Q: The target is acyl carrier protein from Escherichia coli: STIEERVKKIIGEQLGVKQEEVTNNASFVEDLGADSLDTVELVMALEEEFDTEIPDEEAEKITTVQAAIDYINGHQA

The starting nanobody, numbered sequentially along its chain, is: EVQLVESGGGVVQPGGSLRLSCAASGFSFRYFDLYWYRQAAGIERELIASIDRDGGTNYVDSVKGRFTISRDNSENTMYLQMNSLRAEDTGLYYCAAALYRDRGGEIRELKRYWGQGTLVTVSS

Folding the sequences together gives this model.
């Protein structure tokens, strides 16, 4: 599956939302109901799936589905 | 509601064994480091064993070789197998779960949960 599909699957699983709600423009907190623990765990899940480490400064910018997709696309080895 | 619940404490003779359990509800252990602490009467709570989110373990010298910490993330439960128990092992045993973020050696504790404790009495 594509990076976009893999990222969206992780977001849905971590936040407990259906894939149809995981639209590219969706905000984790405002649209998908994430709290601060959810967003930290989401970043950790992305790091695990893609075998990468996301710096705190970059993780703070990952607030939407599209931001997560963009980060992973830009940092795949 | 977030909870950690210890069980398995009791009264045992010196040389005996007990197995403690710590079950979590309201959150997952998956990314948490897990700990057992013990508190004897009149003494500050002391860390005795840890198991990190990747399964790495550490023990204080007084329990090495006698106690074994383990975790089962699928059951959301941590265990402490206590063998060759001694009178000085008597105390209230607490589990704790902590979420850390480590970047370049800078470690920050983001969350910590505590259980209520389970009593272990080693009686001659």
């Amino acid at each position: 599956s594509t990076i976009e599909e893999r990222v969206k699957k992780i977001i849905g699983e971590q936040l407990g939302v259906k894939q149809e709600e995981v639209t590219n423009n969706a905000s984790f907190v405002e649209d998908l109901g994430a709290d601060s623990l959810d967003t930290v765990e989401l970043v950790m899940a992305l790091e695990e799936e893609f075998d990468t480490e996301i710096p705190d400064e970059e993780a703070e910018k990952i607030t939407t589905v599209q931001a997560a997709i963009d980060y992973i696309n830009g940092h795949q080895a | 509601e977030v909870q950690l619940v210890e069980s398995g404490g009791g009264v045992v003779q010196p040389g005996g064994s007990l197995r403690l359990s710590c079950a979590a509800s309201g959150f997952s252990f998956r990314y948490f480091d897990l700990y057992w602490y013990r508190q004897a009467a009149g003494i500050e709570r002391e860390l005795i064993a840890s198991i990190d989110r990747d399964g790495g373990t550490n023990y204080v010298d007084s329990v090495k070789g006698r106690f074994t910490i383990s975790r089962d993330n699928s059951e959301n439960t941590m265990y402490l197998q206590m063998n060759s128990l001694r009178a000085e092992d008597t105390g209230l045993y607490y589990c704790a779960a902590a979420l850390y973020r480590d970047r370049g050696g800078e470690i920050r504790e983001l969350k910590r949960y505590w259980g209520q404790g389970t009593l272990v009495t080693v009686s001659s």

A: All structures and binding outcomes here are computer predictions rather than measurements.

Q: What does R103H, in the binder's CDR3, do in the first round?

A: It is predicted to be tolerated, and the starting design remains the current lead. Arg103 forms salt bridges with the target's Glu47, Glu53 and Asp56 and a hydrogen bond to its Ile54 backbone. Histidine gives these up, but hydrogen-bonds to Glu47 and rests against target Glu53 and Pro55, which may compensate.

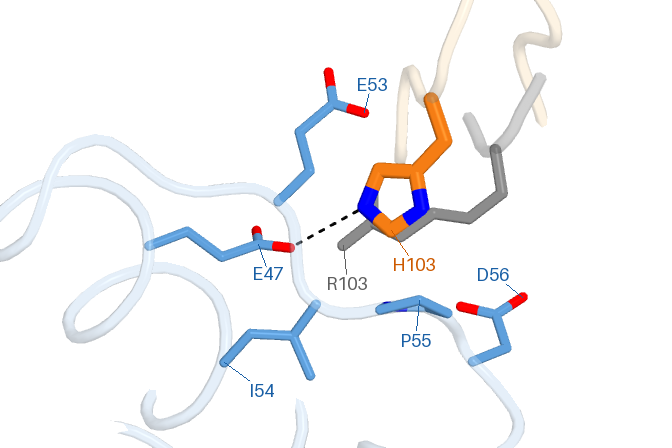
R103H near target Glu47, Glu53, Pro55 and Asp56, with the old side chain gray, the new one orange and target residues blue. The close-ups each come from a single predicted structure, whose polar contacts are dashed; the description keeps to bonds found in a majority of the models.

Q: What about R101Y with R103K, both in CDR3?

A: The pair is expected to hurt and is dropped. Binder Arg101 pairs with the target's Glu47 and Asp56 and hydrogen-bonds to its Ile54 backbone. With both arginines replaced, the binder has no reliable placement. Losing positive charge beside this acidic patch is a plausible cause, but the edits cannot be judged separately.

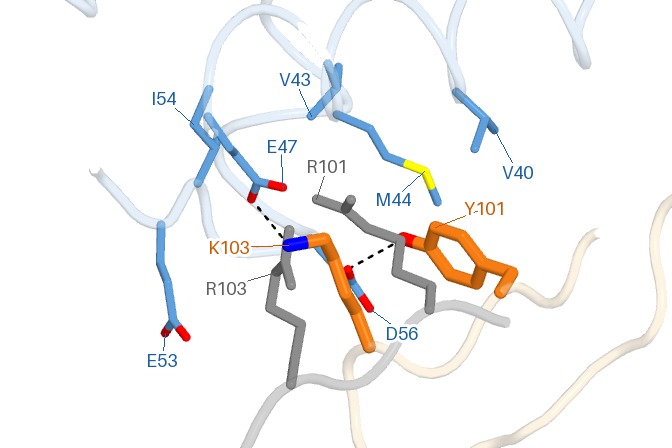
R101Y and R103K, with target Met44, Glu47, Glu53, Ile54 and Asp56.

Q: How does Y31F in CDR1 fare alongside K111Q in CDR3?

A: This is a predicted gain and becomes the current lead. Phe31 keeps the tyrosine's packing against the target's helical Glu41, Met44 and Ala45, while lacking the hydroxyl that bonds to Glu48. Binder position 111 has no stable contact before or after, and binder Leu110 leaves target Val40. This round alone cannot assign the credit.

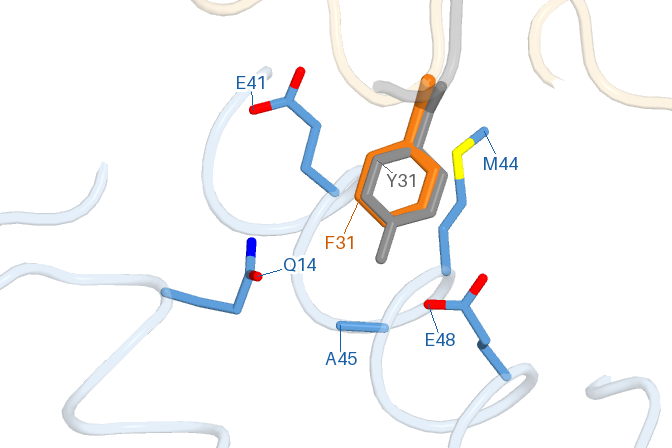
Y31F, with target Glu41, Met44, Ala45 and Glu48.

Q: And F31Y, with Gln111 left in place?

A: It is predicted to weaken binding, so Phe31 stays, and this isolates it as a contributor to the previous gain. Tyrosine regains the hydrogen bond to target Glu48, and binder Leu110 returns to Val40, but the ring loses Glu41. Binder Arg101 also lets go of target Glu47 and Ile54, and Arg103 loses its salt bridge to target Glu53. Perhaps stripping water from the hydroxyl and carboxylate costs more than their bond repays.

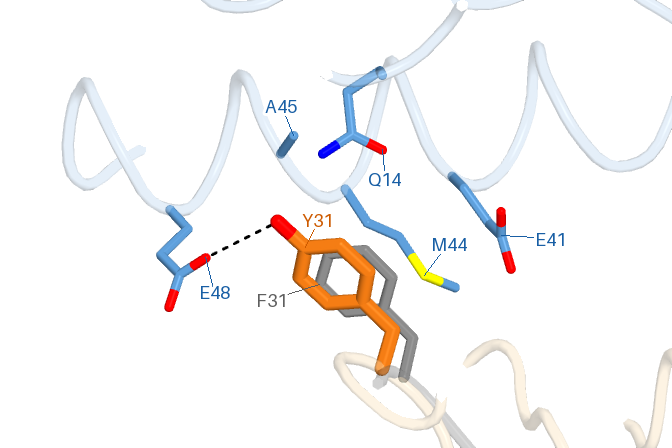
F31Y, with target Glu41, Met44, Ala45 and Glu48.

Q: What happens with R30S and F31N in CDR1?

A: A large predicted loss, and neither is kept. In the current lead, Arg30 hydrogen-bonds to target Gln14 and pairs with Glu48, while Phe31 lies against the helix. The variant has no dependable pose. Short polar side chains probably supply neither the reach nor the nonpolar surface, though each edit's share is unknown.

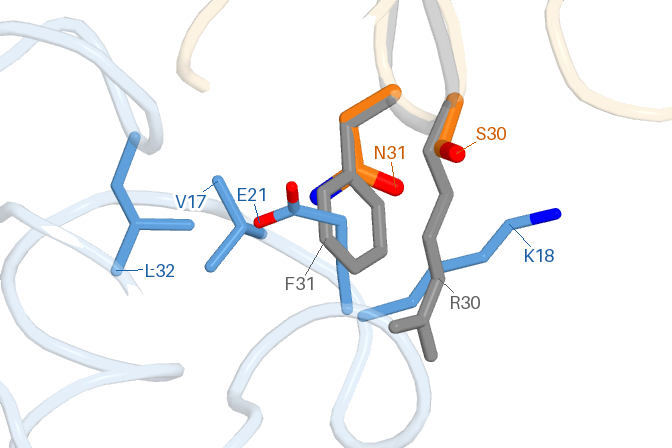
R30S and F31N, with the old binder overlaid on the new pose near target Val17, Lys18, Glu21 and Leu32.

Q: What does Y100V do in CDR3?

A: It is predicted to be advantageous and joins the current lead. Tyrosine and valine both only graze target Met44, but binder Leu110 regains contact with target Val40. The benefit may be indirect, with a smaller, branched residue helping the loop settle.

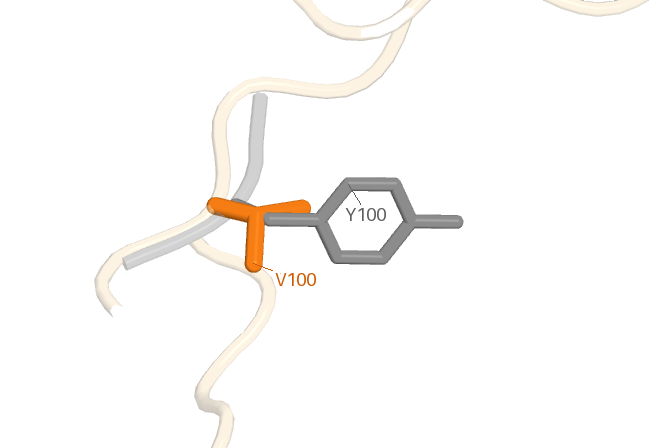
Y100V, with no target residue close enough to draw.

Q: How about F31W in CDR1?

A: Tryptophan is predicted to be tolerated, with no gain, so Phe31 stays. It covers the same target residues, extends to Glu48 and hydrogen-bonds to Gln14, which binder Arg30 releases. Binder Leu99 shifts from target Leu37 to Glu41. There seems to be room for a larger ring, with the exchanges roughly cancelling.

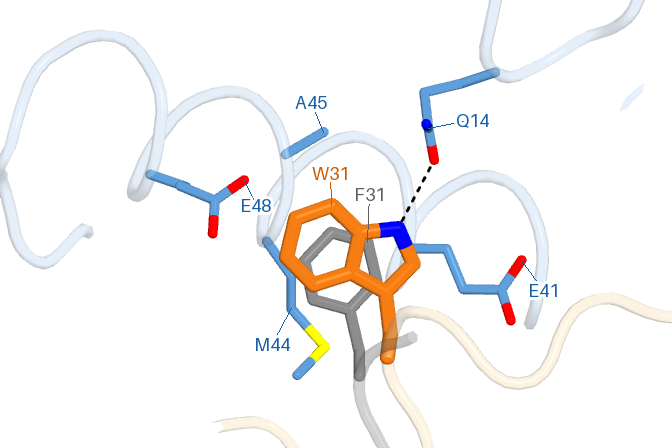
F31W, with target Gln14, Glu41, Met44, Ala45 and Glu48.

Q: What follows from R30Q in CDR1 plus R108G in CDR3?

A: They are expected to hurt badly and are set aside. Gln30 keeps the hydrogen bond to target Gln14 but loses the salt bridge to Glu48, and Gly108 loses the one to target Asp56. The binder's Asp54 and Asp102 now approach like charges, target Glu48 and Glu53 respectively. Packing against target Leu37 and Val40 also diminishes, although binder Gly104 gains a backbone hydrogen bond to Glu53. A poorer charge match is the likely cause, with neither edit singled out.

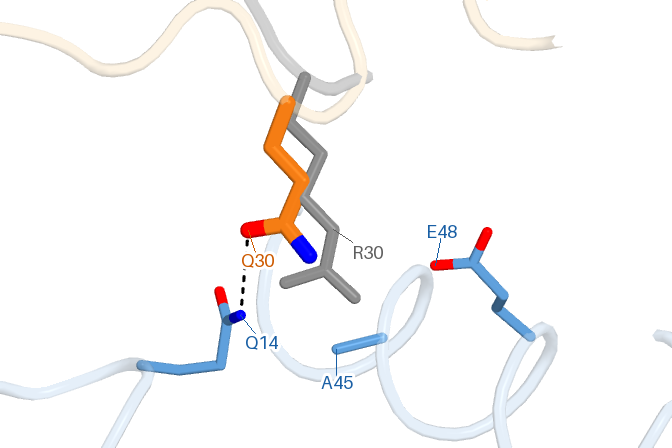
R30Q, with target Gln14, Ala45 and Glu48.

Q: And R108K by itself?

A: The prediction is essentially unchanged, and Arg108 stays. Lysine makes the same salt bridge to target Asp56, suggesting that either long, positive side chain can serve here.

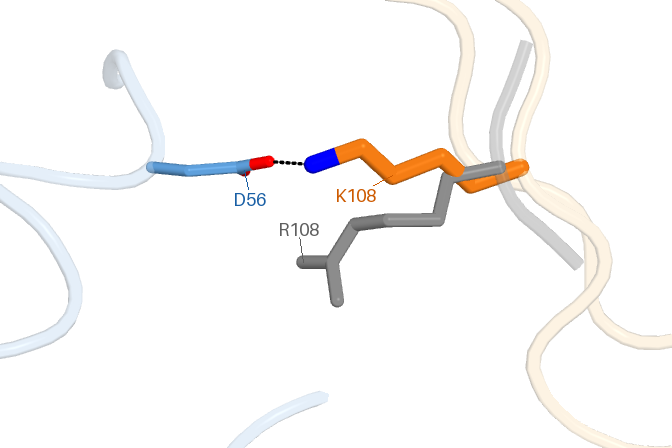
R108K, with target Asp56.

Q: What about reversing a CDR3 charge with D102R?

A: That is probably a predicted loss, though the call is uncertain, and Asp102 is retained. Neither side chain holds a steady contact with the target, and binder Leu99 slips off target Leu37. The contacts offer no clear explanation, but extra positive charge does not appear to help automatically.

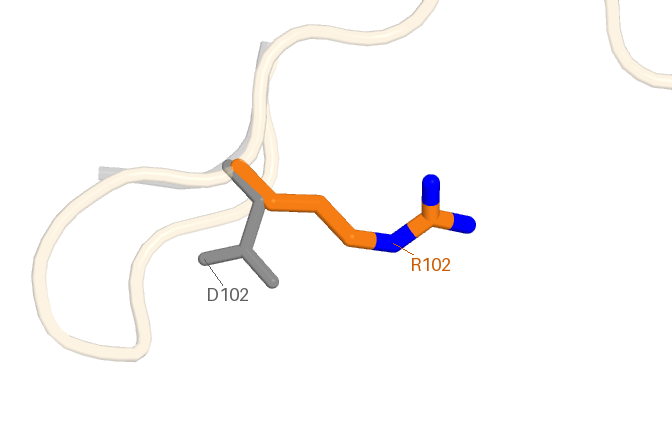
D102R, with no target residue within drawing range.

Q: How does F31Y fare now that the binder carries Val100?

A: It is predicted to be damaging and is not adopted. The ring keeps its helix contacts and adds the hydrogen bond to target Glu48, while binder Arg30 loses target Gln14 and binder Leu99 loses target Leu37. Accommodating the hydroxyl may disturb contacts elsewhere.

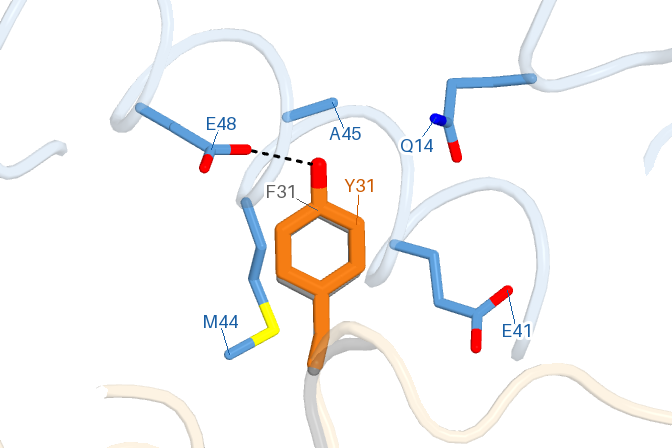
F31Y, with target Gln14, Glu41, Met44, Ala45 and Glu48.

Q: What of F31M in CDR1 with L99K in CDR3?

A: Together they are predicted to weaken binding greatly, so the current lead stands. Leu99 nestles among the target's Leu37, Val40 and Met44, and Phe31 covers the adjoining helix surface. The variant cannot be placed with confidence. A charged lysine would suit that nonpolar patch poorly, but losing the aromatic ring could matter too.

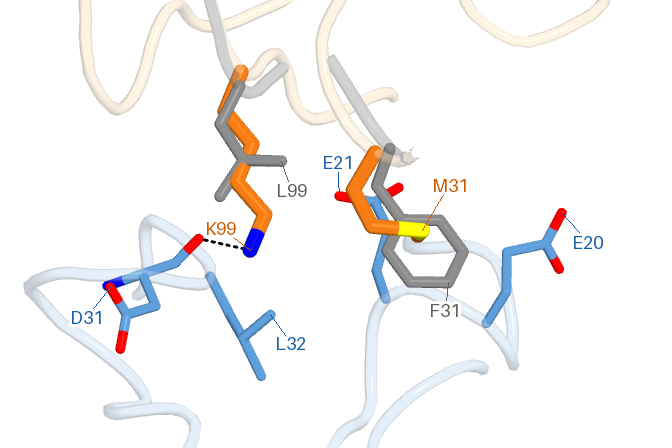
F31M and L99K, with the old binder overlaid on the new pose near target Glu20, Glu21, Asp31 and Leu32.

Q: What does L110V bring in CDR3?

A: It is predicted to strengthen binding and is carried forward. Valine touches target Val40 just as leucine does, while binder Leu99 trades target Leu37 for Glu41. The shorter side chain may let the loop seat more comfortably, though the contacts do not establish why.

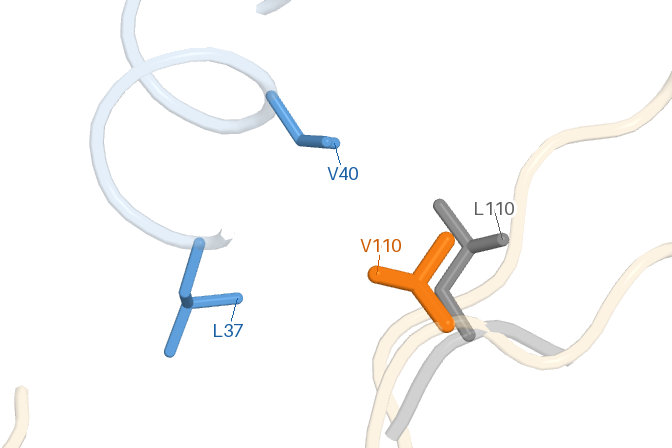
L110V, with target Leu37 and Val40.

Q: And Y113M, at the end of CDR3?

A: A predicted loss, so Tyr113 stays. Tyrosine only brushes target Leu37, and methionine makes no lasting contact. Arg53 in the binder's CDR2 comes away from target Met44, and binder Leu99 moves from target Glu41 to Val40. The ring may support the loop's shape more than it grips the target.

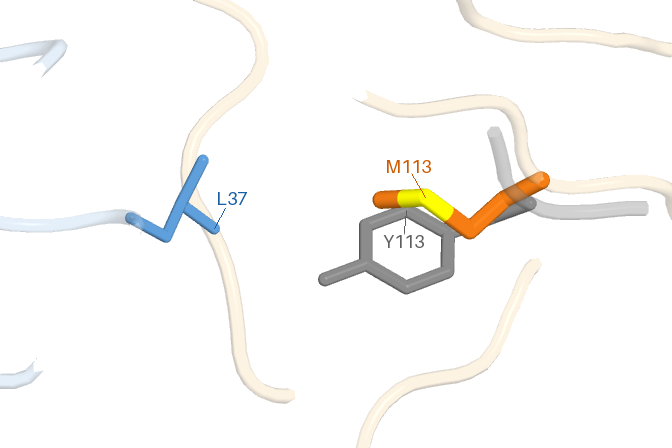
Y113M, with target Leu37.

Q: How do F31A and F32W work together in CDR1?

A: They are predicted to be severely damaging and are discarded. Before the edits, Phe31 lies across target Glu41, Met44 and Ala45, while Phe32 merely skims target Leu37 and Glu41. Afterwards there is no trustworthy pose. Alanine may leave a gap, tryptophan may crowd the loop, or both.

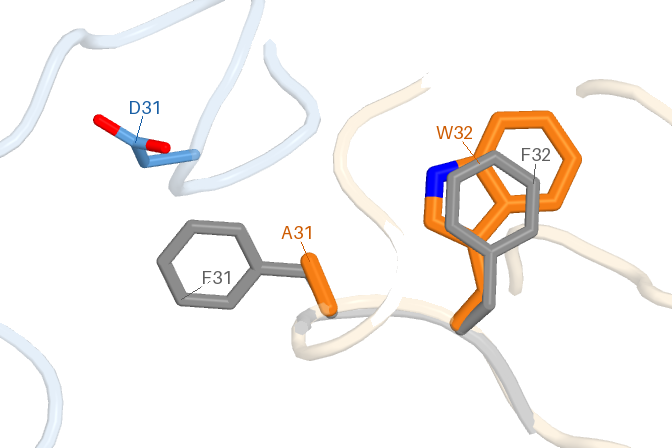
F31A and F32W, with the old binder overlaid on the new pose near target Asp31.

Q: What about D33G in the same loop?

A: It is predicted to be tolerated, leaving the current lead as it is. Neither residue steadily engages the target. Binder Arg53 exchanges its contact with target Met44 for a salt bridge to Glu48, apparently an even trade.

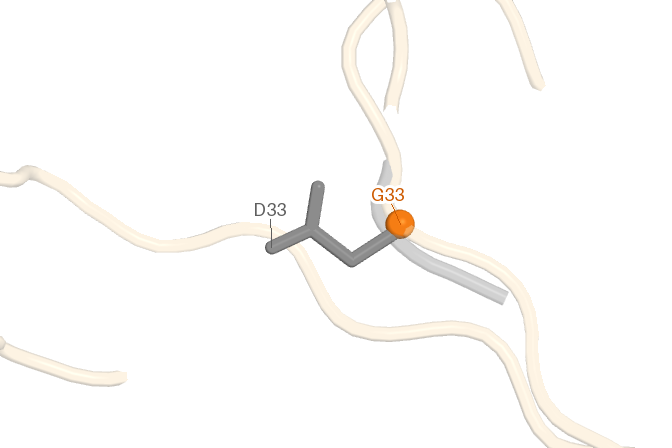
D33G, with no target residue near enough to show.

Q: What does F31Y do with the binder's Val110 present?

A: It is again expected to hurt, and Phe31 remains. Tyrosine keeps the helix packing and bonds to target Glu48, but binder Arg30 loses target Gln14. Binder Leu99 swaps target Glu41 for Leu37 and Val40, and binder Phe32 also reaches Leu37. The recurring loss suggests that the hydroxyl carries a cost these added contacts do not cover.

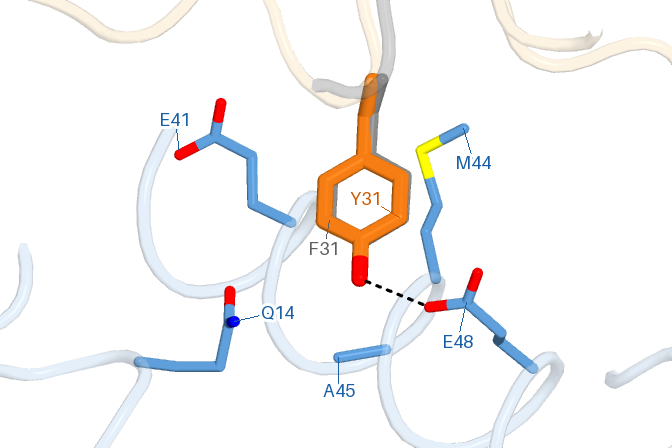
F31Y, with target Gln14, Glu41, Met44, Ala45 and Glu48.

Q: And L99Y in CDR3?

A: That is a large predicted loss, and Leu99 is kept. Leucine fits against target Glu41 and Met44, whereas the tyrosine variant finds no convincing position. As a lone edit, it shows that position 99 is sensitive, perhaps because a bulky ring with a polar tip cannot fit there.

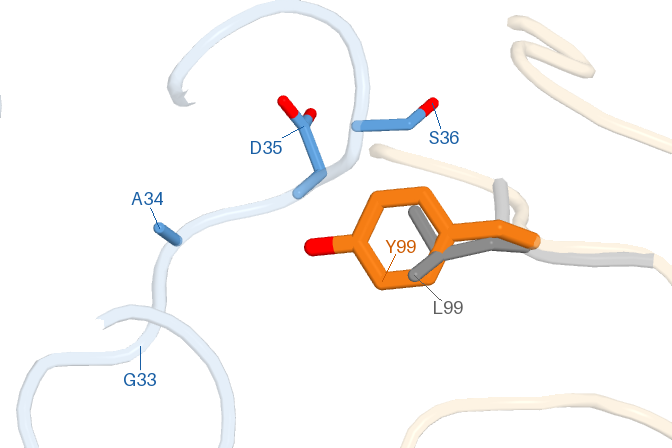
L99Y, with the old binder overlaid on the new pose near target Gly33, Ala34, Asp35 and Ser36.

Q: Which design comes out best overall?

A: The current lead, carrying Y31F, Y100V, L110V and K111Q, is a large predicted gain over the start and has a confidently modelled interface. Its sequence is: EVQLVESGGGVVQPGGSLRLSCAASGFSFRFFDLYWYRQAAGIERELIASIDRDGGTNYVDSVKGRFTISRDNSENTMYLQMNSLRAEDTGLYYCAAALVRDRGGEIREVQRYWGQGTLVTVSS

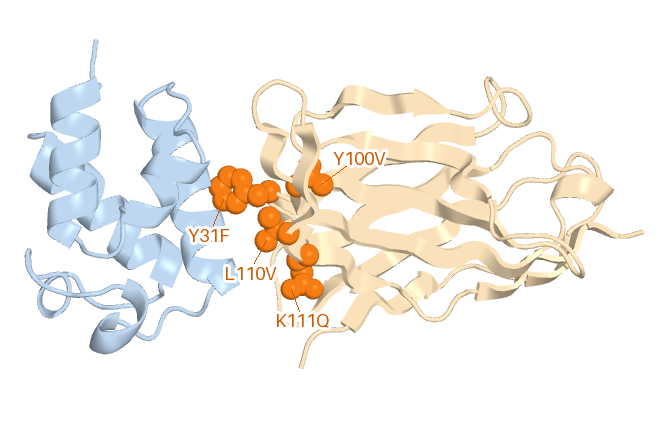
The whole final complex, with the target pale blue, the binder pale orange and side chains that differ from the start as orange spheres.

Q: What does this target want from a binder?

A: The predictions favor nonpolar packing along the target helix from Leu37 to Ala45. On the binder, that means phenylalanine or tryptophan at 31, leucine at 99 and valine at 110, with valine also preferred at 100, where contact is slight. Binder Arg53 and Gln111 add contacts to target Met44 and Leu37 respectively.

They also favor positive side chains that reach the surrounding acids: binder Arg30 to target Glu48, Arg101 to target Glu47 and Asp56, and Arg103 and Arg108 to target Asp56. Histidine at 103 and lysine at 108 are tolerated.

They disfavor tyrosine at binder position 31 or 99, methionine at 113 and probably arginine at 102, along with paired edits that remove the ring at 31 or the charge at 30 or 101.